# A nanobody against a Rieske domain, substitution by substitution

The target, a Rieske domain-containing protein from Chloroflexota: MEIPEKKLNENEFYLRDIPTGGIRLIQFNSHRVAVYNVSGKFYATSEECTHAGGPLSEGVLKENEVVCPWHDSCFNVITGAVTCPPADEPLKTYQVIINGDIGRIEIAS

The starting nanobody: QVQLVESGGGLVQAEGSLRLSCLVSGDIPIQYIMGWYRQAPGKQREFVARIGTYGSTYYADSVRGRFTISKDNSKKTLYLQMGSLQPEDTAVYYCRLLSRNEYWGQGTQVTVSS

A model of the two together, with the target as the first chain:
């Protein structure tokens, strides 16, 4: 007997859809959020690089550092801190709540 | 473990077109940035075009509107369609793949005659 897949809210994702080292864009309401799988732990930041708006989900994840595909700015995905220029402002981060095989992005007010 | 091989370069007259290819051998990483760079004699290597894992593209101002970067995942091939070529586009063109590691091809010569 197969267990039916749960219907996801728009701020949710299946963990299996973001393999280790992967990045996915999750969009809900007016938010664009990049979700990162760092060795089985999931983190989230704003999708737009703070330098020129480059799409971080299209970038590269090196451990806990994302490299923007446009100008190679880098950020720590856990803290949002800039780790490589030309960006000079941190990313906004979001909490990811794990329940079973589903992650949920929380938006802080 | 990744190797990049460019092809498609050659001699072309101004206003002509060329299509460069970059064949990727080995296992393509799940998250990467691929791109084209070029280097003319006596000049620094410069960015031409980049494409991300999910197909987002970004171009240098000097080639925007004339060049198109694309990829075919089933063929493991990156392309650069170059149109309206000018003598200033003469250079060795390099394919790059960035992931946990950085990989470069050997380059292919493009020569645009006036």

Numbering runs sequentially along each chain, without an antibody scheme. All structures and outcomes here are computed, so treat them as plausible predictions that no experiment has checked.

The nanobody's CDR1 lies against target Pro19, Pro69 and the strands around Ile23 and Val60. CDR2 wraps target Glu58, on a short helix, in backbone hydrogen bonds and reaches across to Trp70, His71 and Asp72. Each mutant is compared with the parent sequence, the best design so far.

## 1. S56N and S99Q

Together, S56N and S99Q greatly reduce predicted binding. In the parent, Ser56 packs against target Glu58 and bonds to it through its backbone, while Ser99 in CDR3 grazes target Val60 and Lys62. The mutant has no reliable pose, and neither substitution can be singled out.

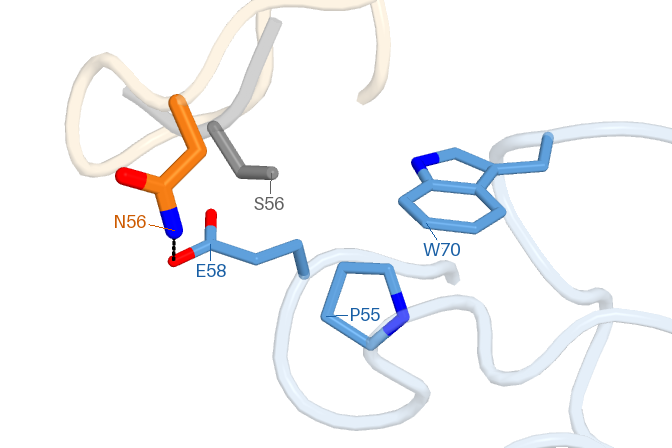
S56N, with the old side chain gray, the new one orange, and target Pro55, Glu58 and Trp70 blue. The close-ups each come from a single predicted structure, whose polar contacts are dashed; a bond that most other predictions lack is treated as absent in the text.

## 2. P29G

P29G is predicted to be very damaging. Pro29 in CDR1 makes no lasting target contact, so contacts cannot explain why the docking becomes uncertain. Glycine may loosen the loop in this background.

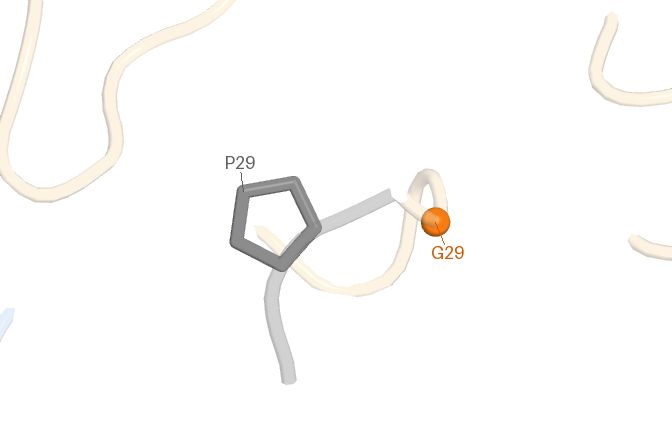
P29G overlaid on the parent pose, with no target residue near enough to draw.

## 3. G52A and S56N

Predicted binding is sharply reduced by G52A with S56N. Both new CDR2 residues pack against target Glu58, but binder Thr53 loses its backbone bond to that glutamate, and binder Tyr54 loses its bond to target Ile23 and its packing on Arg24. Added bulk may displace the loop, and new CDR3 contacts do not compensate.

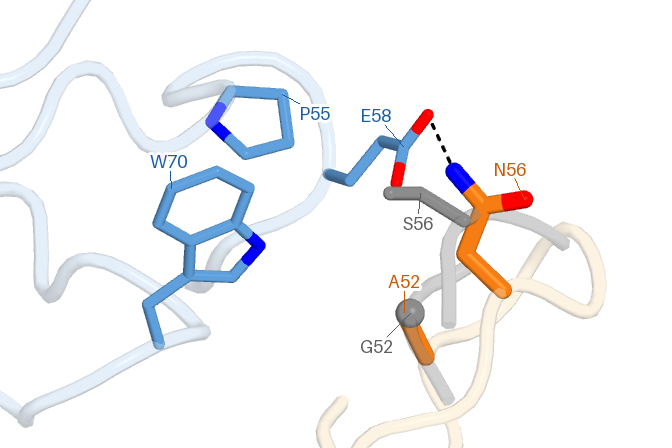
G52A and S56N beside target Pro55, Glu58 and Trp70.

## 4. Q31N

Q31N strongly reduces predicted binding. Gln31 in CDR1 hydrogen-bonds to the target backbone at Ile23, Ser57 and Gly59. Asparagine keeps the packing on target Gly22 and Ile23 but bonds only to Ile23. One methylene shorter, it appears less able to bridge the two segments.

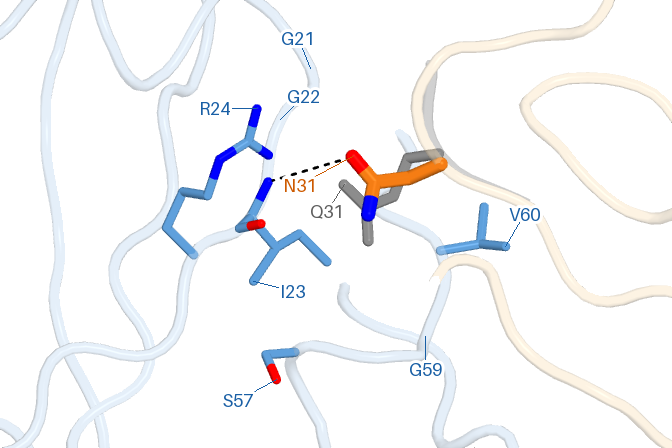
Q31N among target Gly22, Ile23, Ser57 and Gly59.

## 5. Y54Q

Y54Q is predicted to be damaging. Tyr54 in CDR2 hydrogen-bonds to target Ile23 and Arg24 and lies against Arg24, Ser57 and Glu58. Glutamine keeps only the Glu58 contacts, probably because it lacks the ring's breadth and reach. A new salt bridge from binder Arg100 to target Glu63 does not cover the loss.

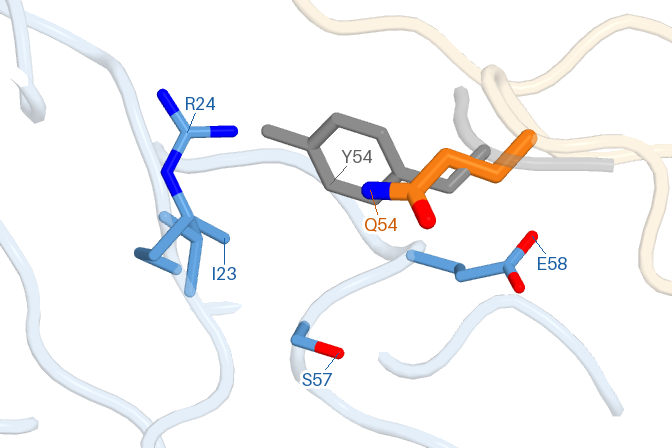
Y54Q with target Ile23, Arg24, Ser57 and Glu58.

## 6. G55P and R96K

With G55P and R96K, predicted binding is much reduced, and no dependable pose emerges. The backbone of binder Gly55 bonds to target Glu58, and proline has no amide hydrogen to donate. That is a likely cause, although the change at CDR3 Arg96, which skims target Asp72, may contribute.

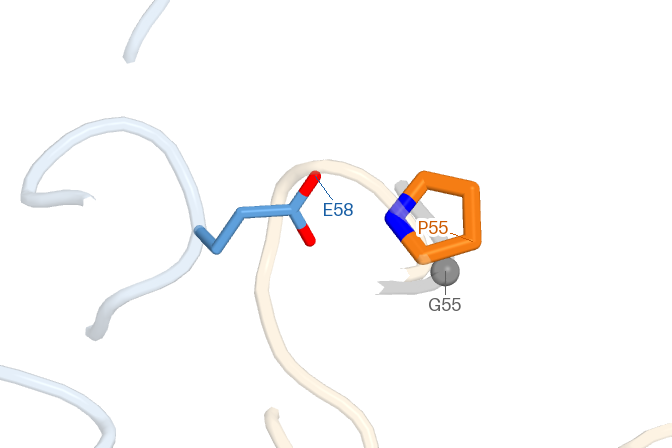
G55P overlaid on the parent pose beside target Glu58.

## 7. G52E and L98I

The pair G52E and L98I is predicted to be highly damaging. Binder Gly52 sits just against target Glu58, while Leu98 in CDR3 brushes target Val60, Lys62 and Val67. The mutant cannot be placed reliably, so crowding and repulsion between the glutamates remain a guess.

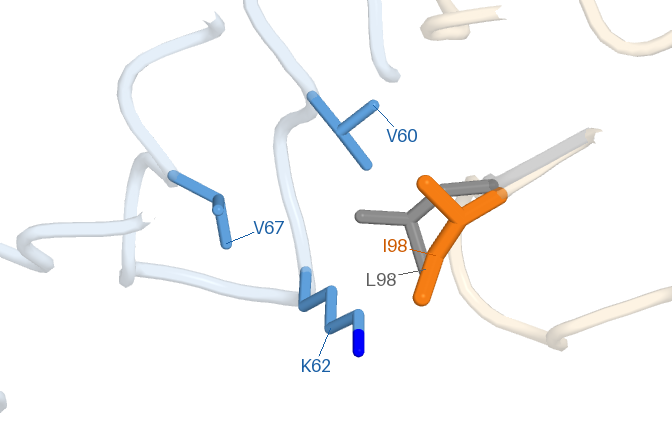
L98I overlaid on the parent pose near target Val60, Lys62 and Val67.

## 8. Q31P and Y54L

Combining Q31P with Y54L severely reduces predicted binding and leaves the pose undefined. Both original side chains hydrogen-bond to the backbone of target Ile23. Neither replacement can, which plausibly frees that edge of the interface.

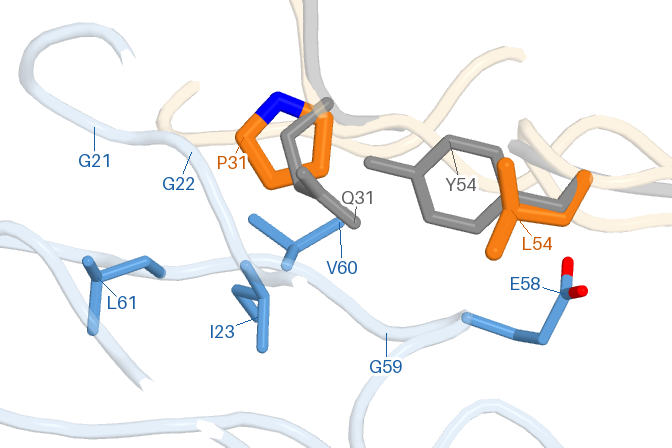
Q31P and Y54L overlaid on the parent pose near target Gly22, Ile23, Glu58 and Gly59.

## 9. R96H and R100L

With R96H and R100L, predicted binding is greatly improved, and this mutant becomes the parent sequence. Arg100 in CDR3 only skims target Val60 through Glu63, whereas Leu100 packs against Lys62, whose long aliphatic stem suits a nonpolar partner. His96 gives up a glancing contact with target Asp72, and binder Arg50 loses its bond to the backbone of target Trp70. The new packing could explain the gain, but the substitutions are not tested separately.

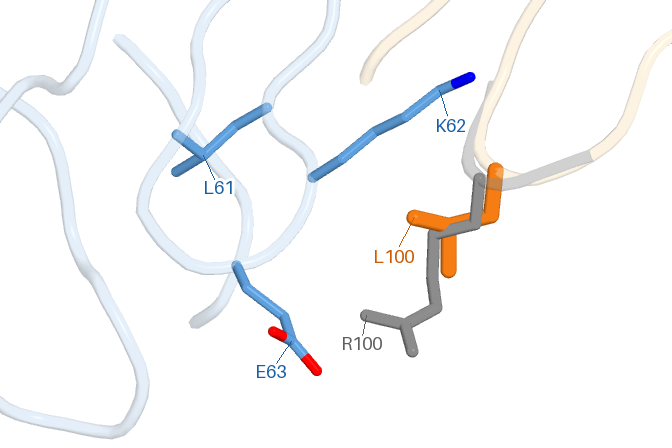
R100L beside target Leu61, Lys62 and Glu63.

## 10. Y32Q and S56D

Y32Q and S56D leave predicted binding essentially unchanged and are not carried forward. Binder position 32 remains peripheral. Asp56 keeps serine's hold on target Glu58, adding packing on Pro55 and a hydrogen bond to Trp70, and binder Thr53 also gains contacts. Placing an acid beside Glu58 may offset these additions.

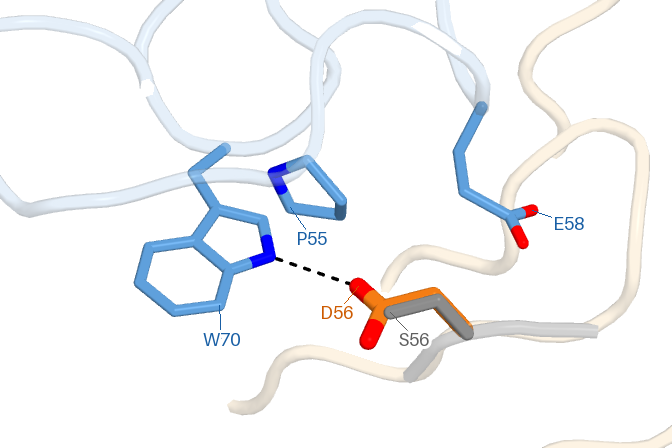
S56D with target Pro55, Glu58 and Trp70.

## 11. L98A

L98A is predicted to be severely damaging. Binder Leu98 only grazes target Val60, Lys62, Val67 and Asp72, yet with alanine no convincing pose remains. Such light contacts hardly explain this; leucine may fill space or support CDR3.

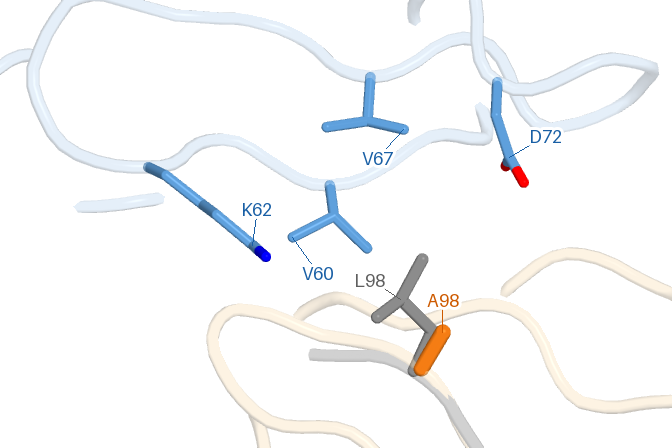
L98A overlaid on the parent pose near target Val60, Lys62, Val67 and Asp72.

## 12. G52K and L100D

Predicted binding is heavily reduced by G52K with L100D, and the docking is uncertain. Lysine adds bulk where binder Gly52 adjoins target Glu58, while aspartate removes the leucine lying against target Lys62. Both charges look complementary, which suggests that fit matters more at one or both positions.

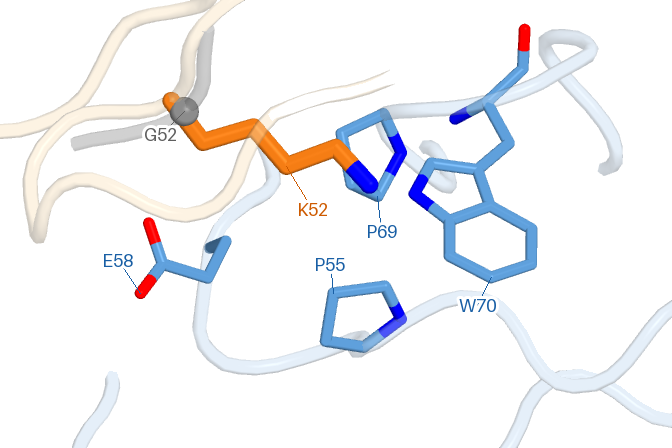
G52K overlaid on the parent pose near target Pro55, Glu58, Pro69 and Trp70.

## 13. T53I and S56T

T53I plus S56T is predicted to be very damaging. Both parent residues bond to target Glu58 through their backbones. The mutant docks differently, with Ile53 against target Thr50, Ala52 and Gly53, and binder Thr56 just reaching target Glu89. The larger side chains may disturb the cradle around Glu58.

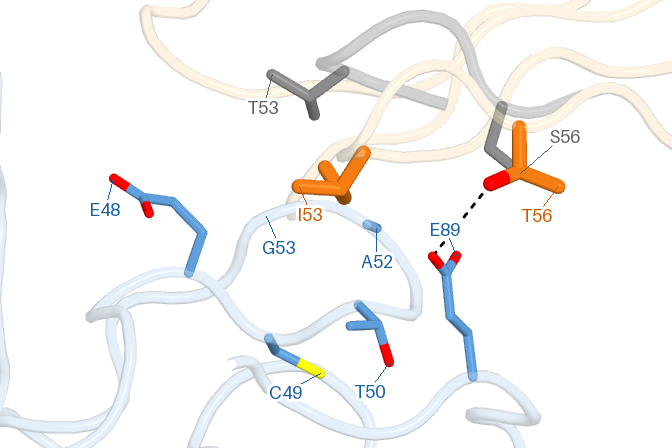
T53I and S56T near target Thr50, Ala52, Gly53 and Glu89, with the parent overlaid on the new pose.

## 14. P29G

In the parent carrying His96 and Leu100, P29G improves predicted binding and is kept. Position 29 still has no stable target contact, but binder Ile30 gains packing on target Gly22, and binder Thr53 adds packing and a bond to the backbone of target Glu58. Flexibility may let the loops settle closer once CDR3 is better anchored, which would reconcile this with mutant 2.

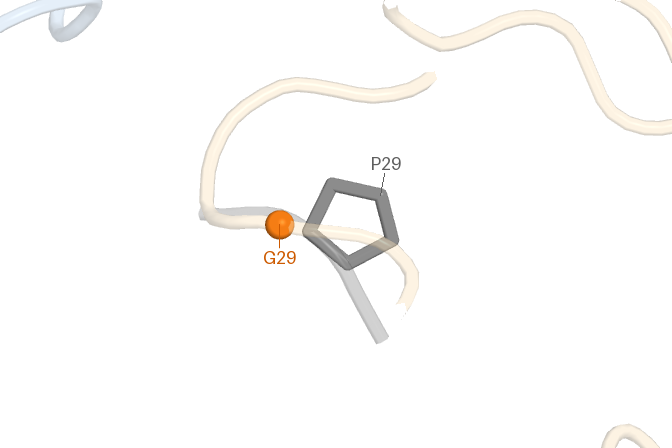
P29G, with no target residue near enough to draw.

## 15. R50A and Y58K

R50A with Y58K greatly reduces predicted binding. In CDR2, Ala50 loses arginine's salt bridge to target Asp72 and its bond to the Pro69 backbone. Lys58 still lies against target Trp70 but loses tyrosine's packing and hydrogen bond with His71. Either loss could weaken this flank.

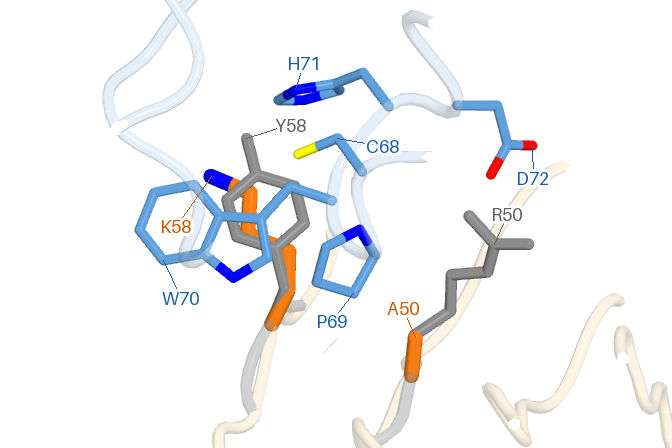
R50A and Y58K facing target Cys68 through Asp72.

## 16. I30Y and Q31N

Together, I30Y and Q31N are predicted to be strongly damaging. Tyr30 keeps target Pro19 but loses Gly21 and Gly22. Asn31 also leaves target Gly22, and binder Thr53 loses a bond to target Gly59. Here asparagine retains glutamine's hydrogen bonds, so reach alone cannot explain both Q31N mutants; poorer packing probably contributes.

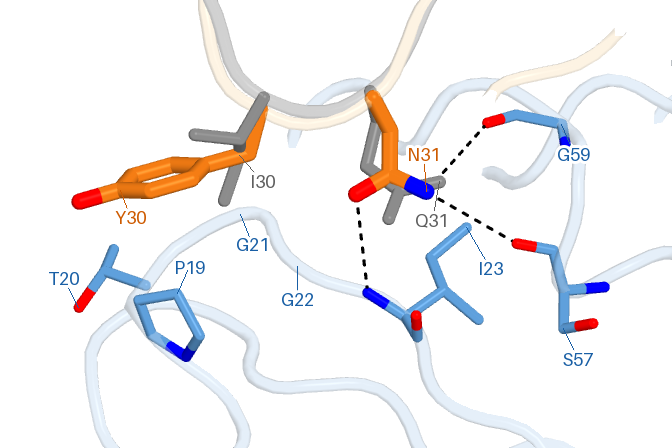
I30Y and Q31N with target Pro19 through Ile23, Ser57 and Gly59.

## 17. Q31Y

Predicted binding is sharply reduced by Q31Y, with no trustworthy pose. A rigid ring probably cannot fit where the glutamine amide links the backbones of target Ile23, Ser57 and Gly59.

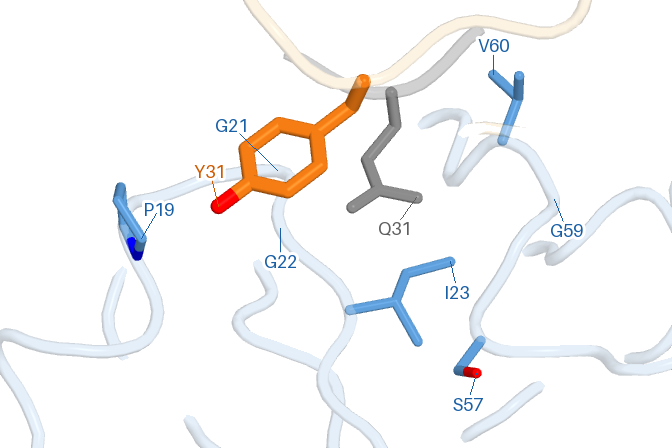
Q31Y overlaid on the parent pose near target Gly22, Ile23, Ser57 and Gly59.

## 18. I33V and M34L

I33V with M34L is predicted to be advantageous, and both are kept. Val33 in CDR1 retains packing on target Gly59 and Pro69 but releases Val60, against which binder Leu98 now packs. Position 34 has no persistent target contact before or after. The smaller valine may make room for Leu98, though an internal effect of Leu34 is also possible.

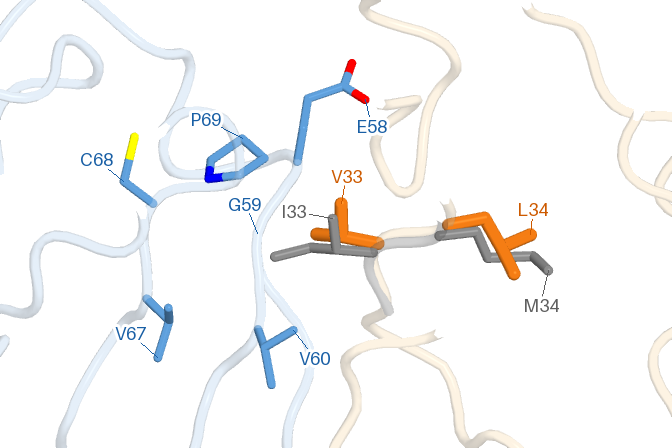
I33V and M34L near target Gly59, Val60 and Pro69.

## The final design and what the target favors

The best design carries P29G, I33V, M34L, R96H and R100L: QVQLVESGGGLVQAEGSLRLSCLVSGDIGIQYVLGWYRQAPGKQREFVARIGTYGSTYYADSVRGRFTISKDNSKKTLYLQMGSLQPEDTAVYYCHLLSLNEYWGQGTQVTVSS

Its interface is modelled with confidence, and predicted binding is greatly improved over the start.

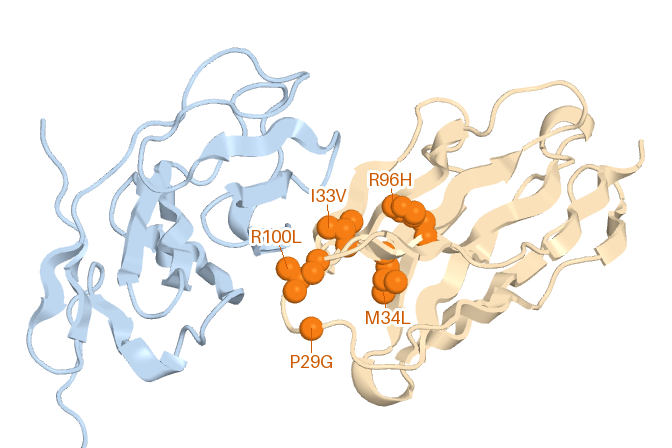
The final complex, with the target pale blue, the binder pale orange and side chains that differ from the start as orange spheres.

The predictions favor keeping the polar core: binder Gln31 against the target backbone, Tyr54 against target Ile23 and Arg24, and the backbone of binder residues 53 to 56 around target Glu58. That loop appears to prefer glycine at 52 and 55, threonine at 53 and serine at 56, where aspartate is tolerated alongside Y32Q. Binder Arg50 and Tyr58, tested only together, hold the flank from target Pro69 to Asp72.

Around this core, the predictions favor moderate aliphatic side chains: Ile30 on target Pro19, Val33 on target Pro69, Leu98 on target Val60 and Leu100 on target Lys62, although several are judged only in pairs. They argue against replacing binder Gln31 or Tyr54, crowding the loop around target Glu58, or trimming binder Leu98 to alanine. Glycine at binder position 29 is favored only after the CDR3 substitutions, so its predicted value depends on the parent sequence.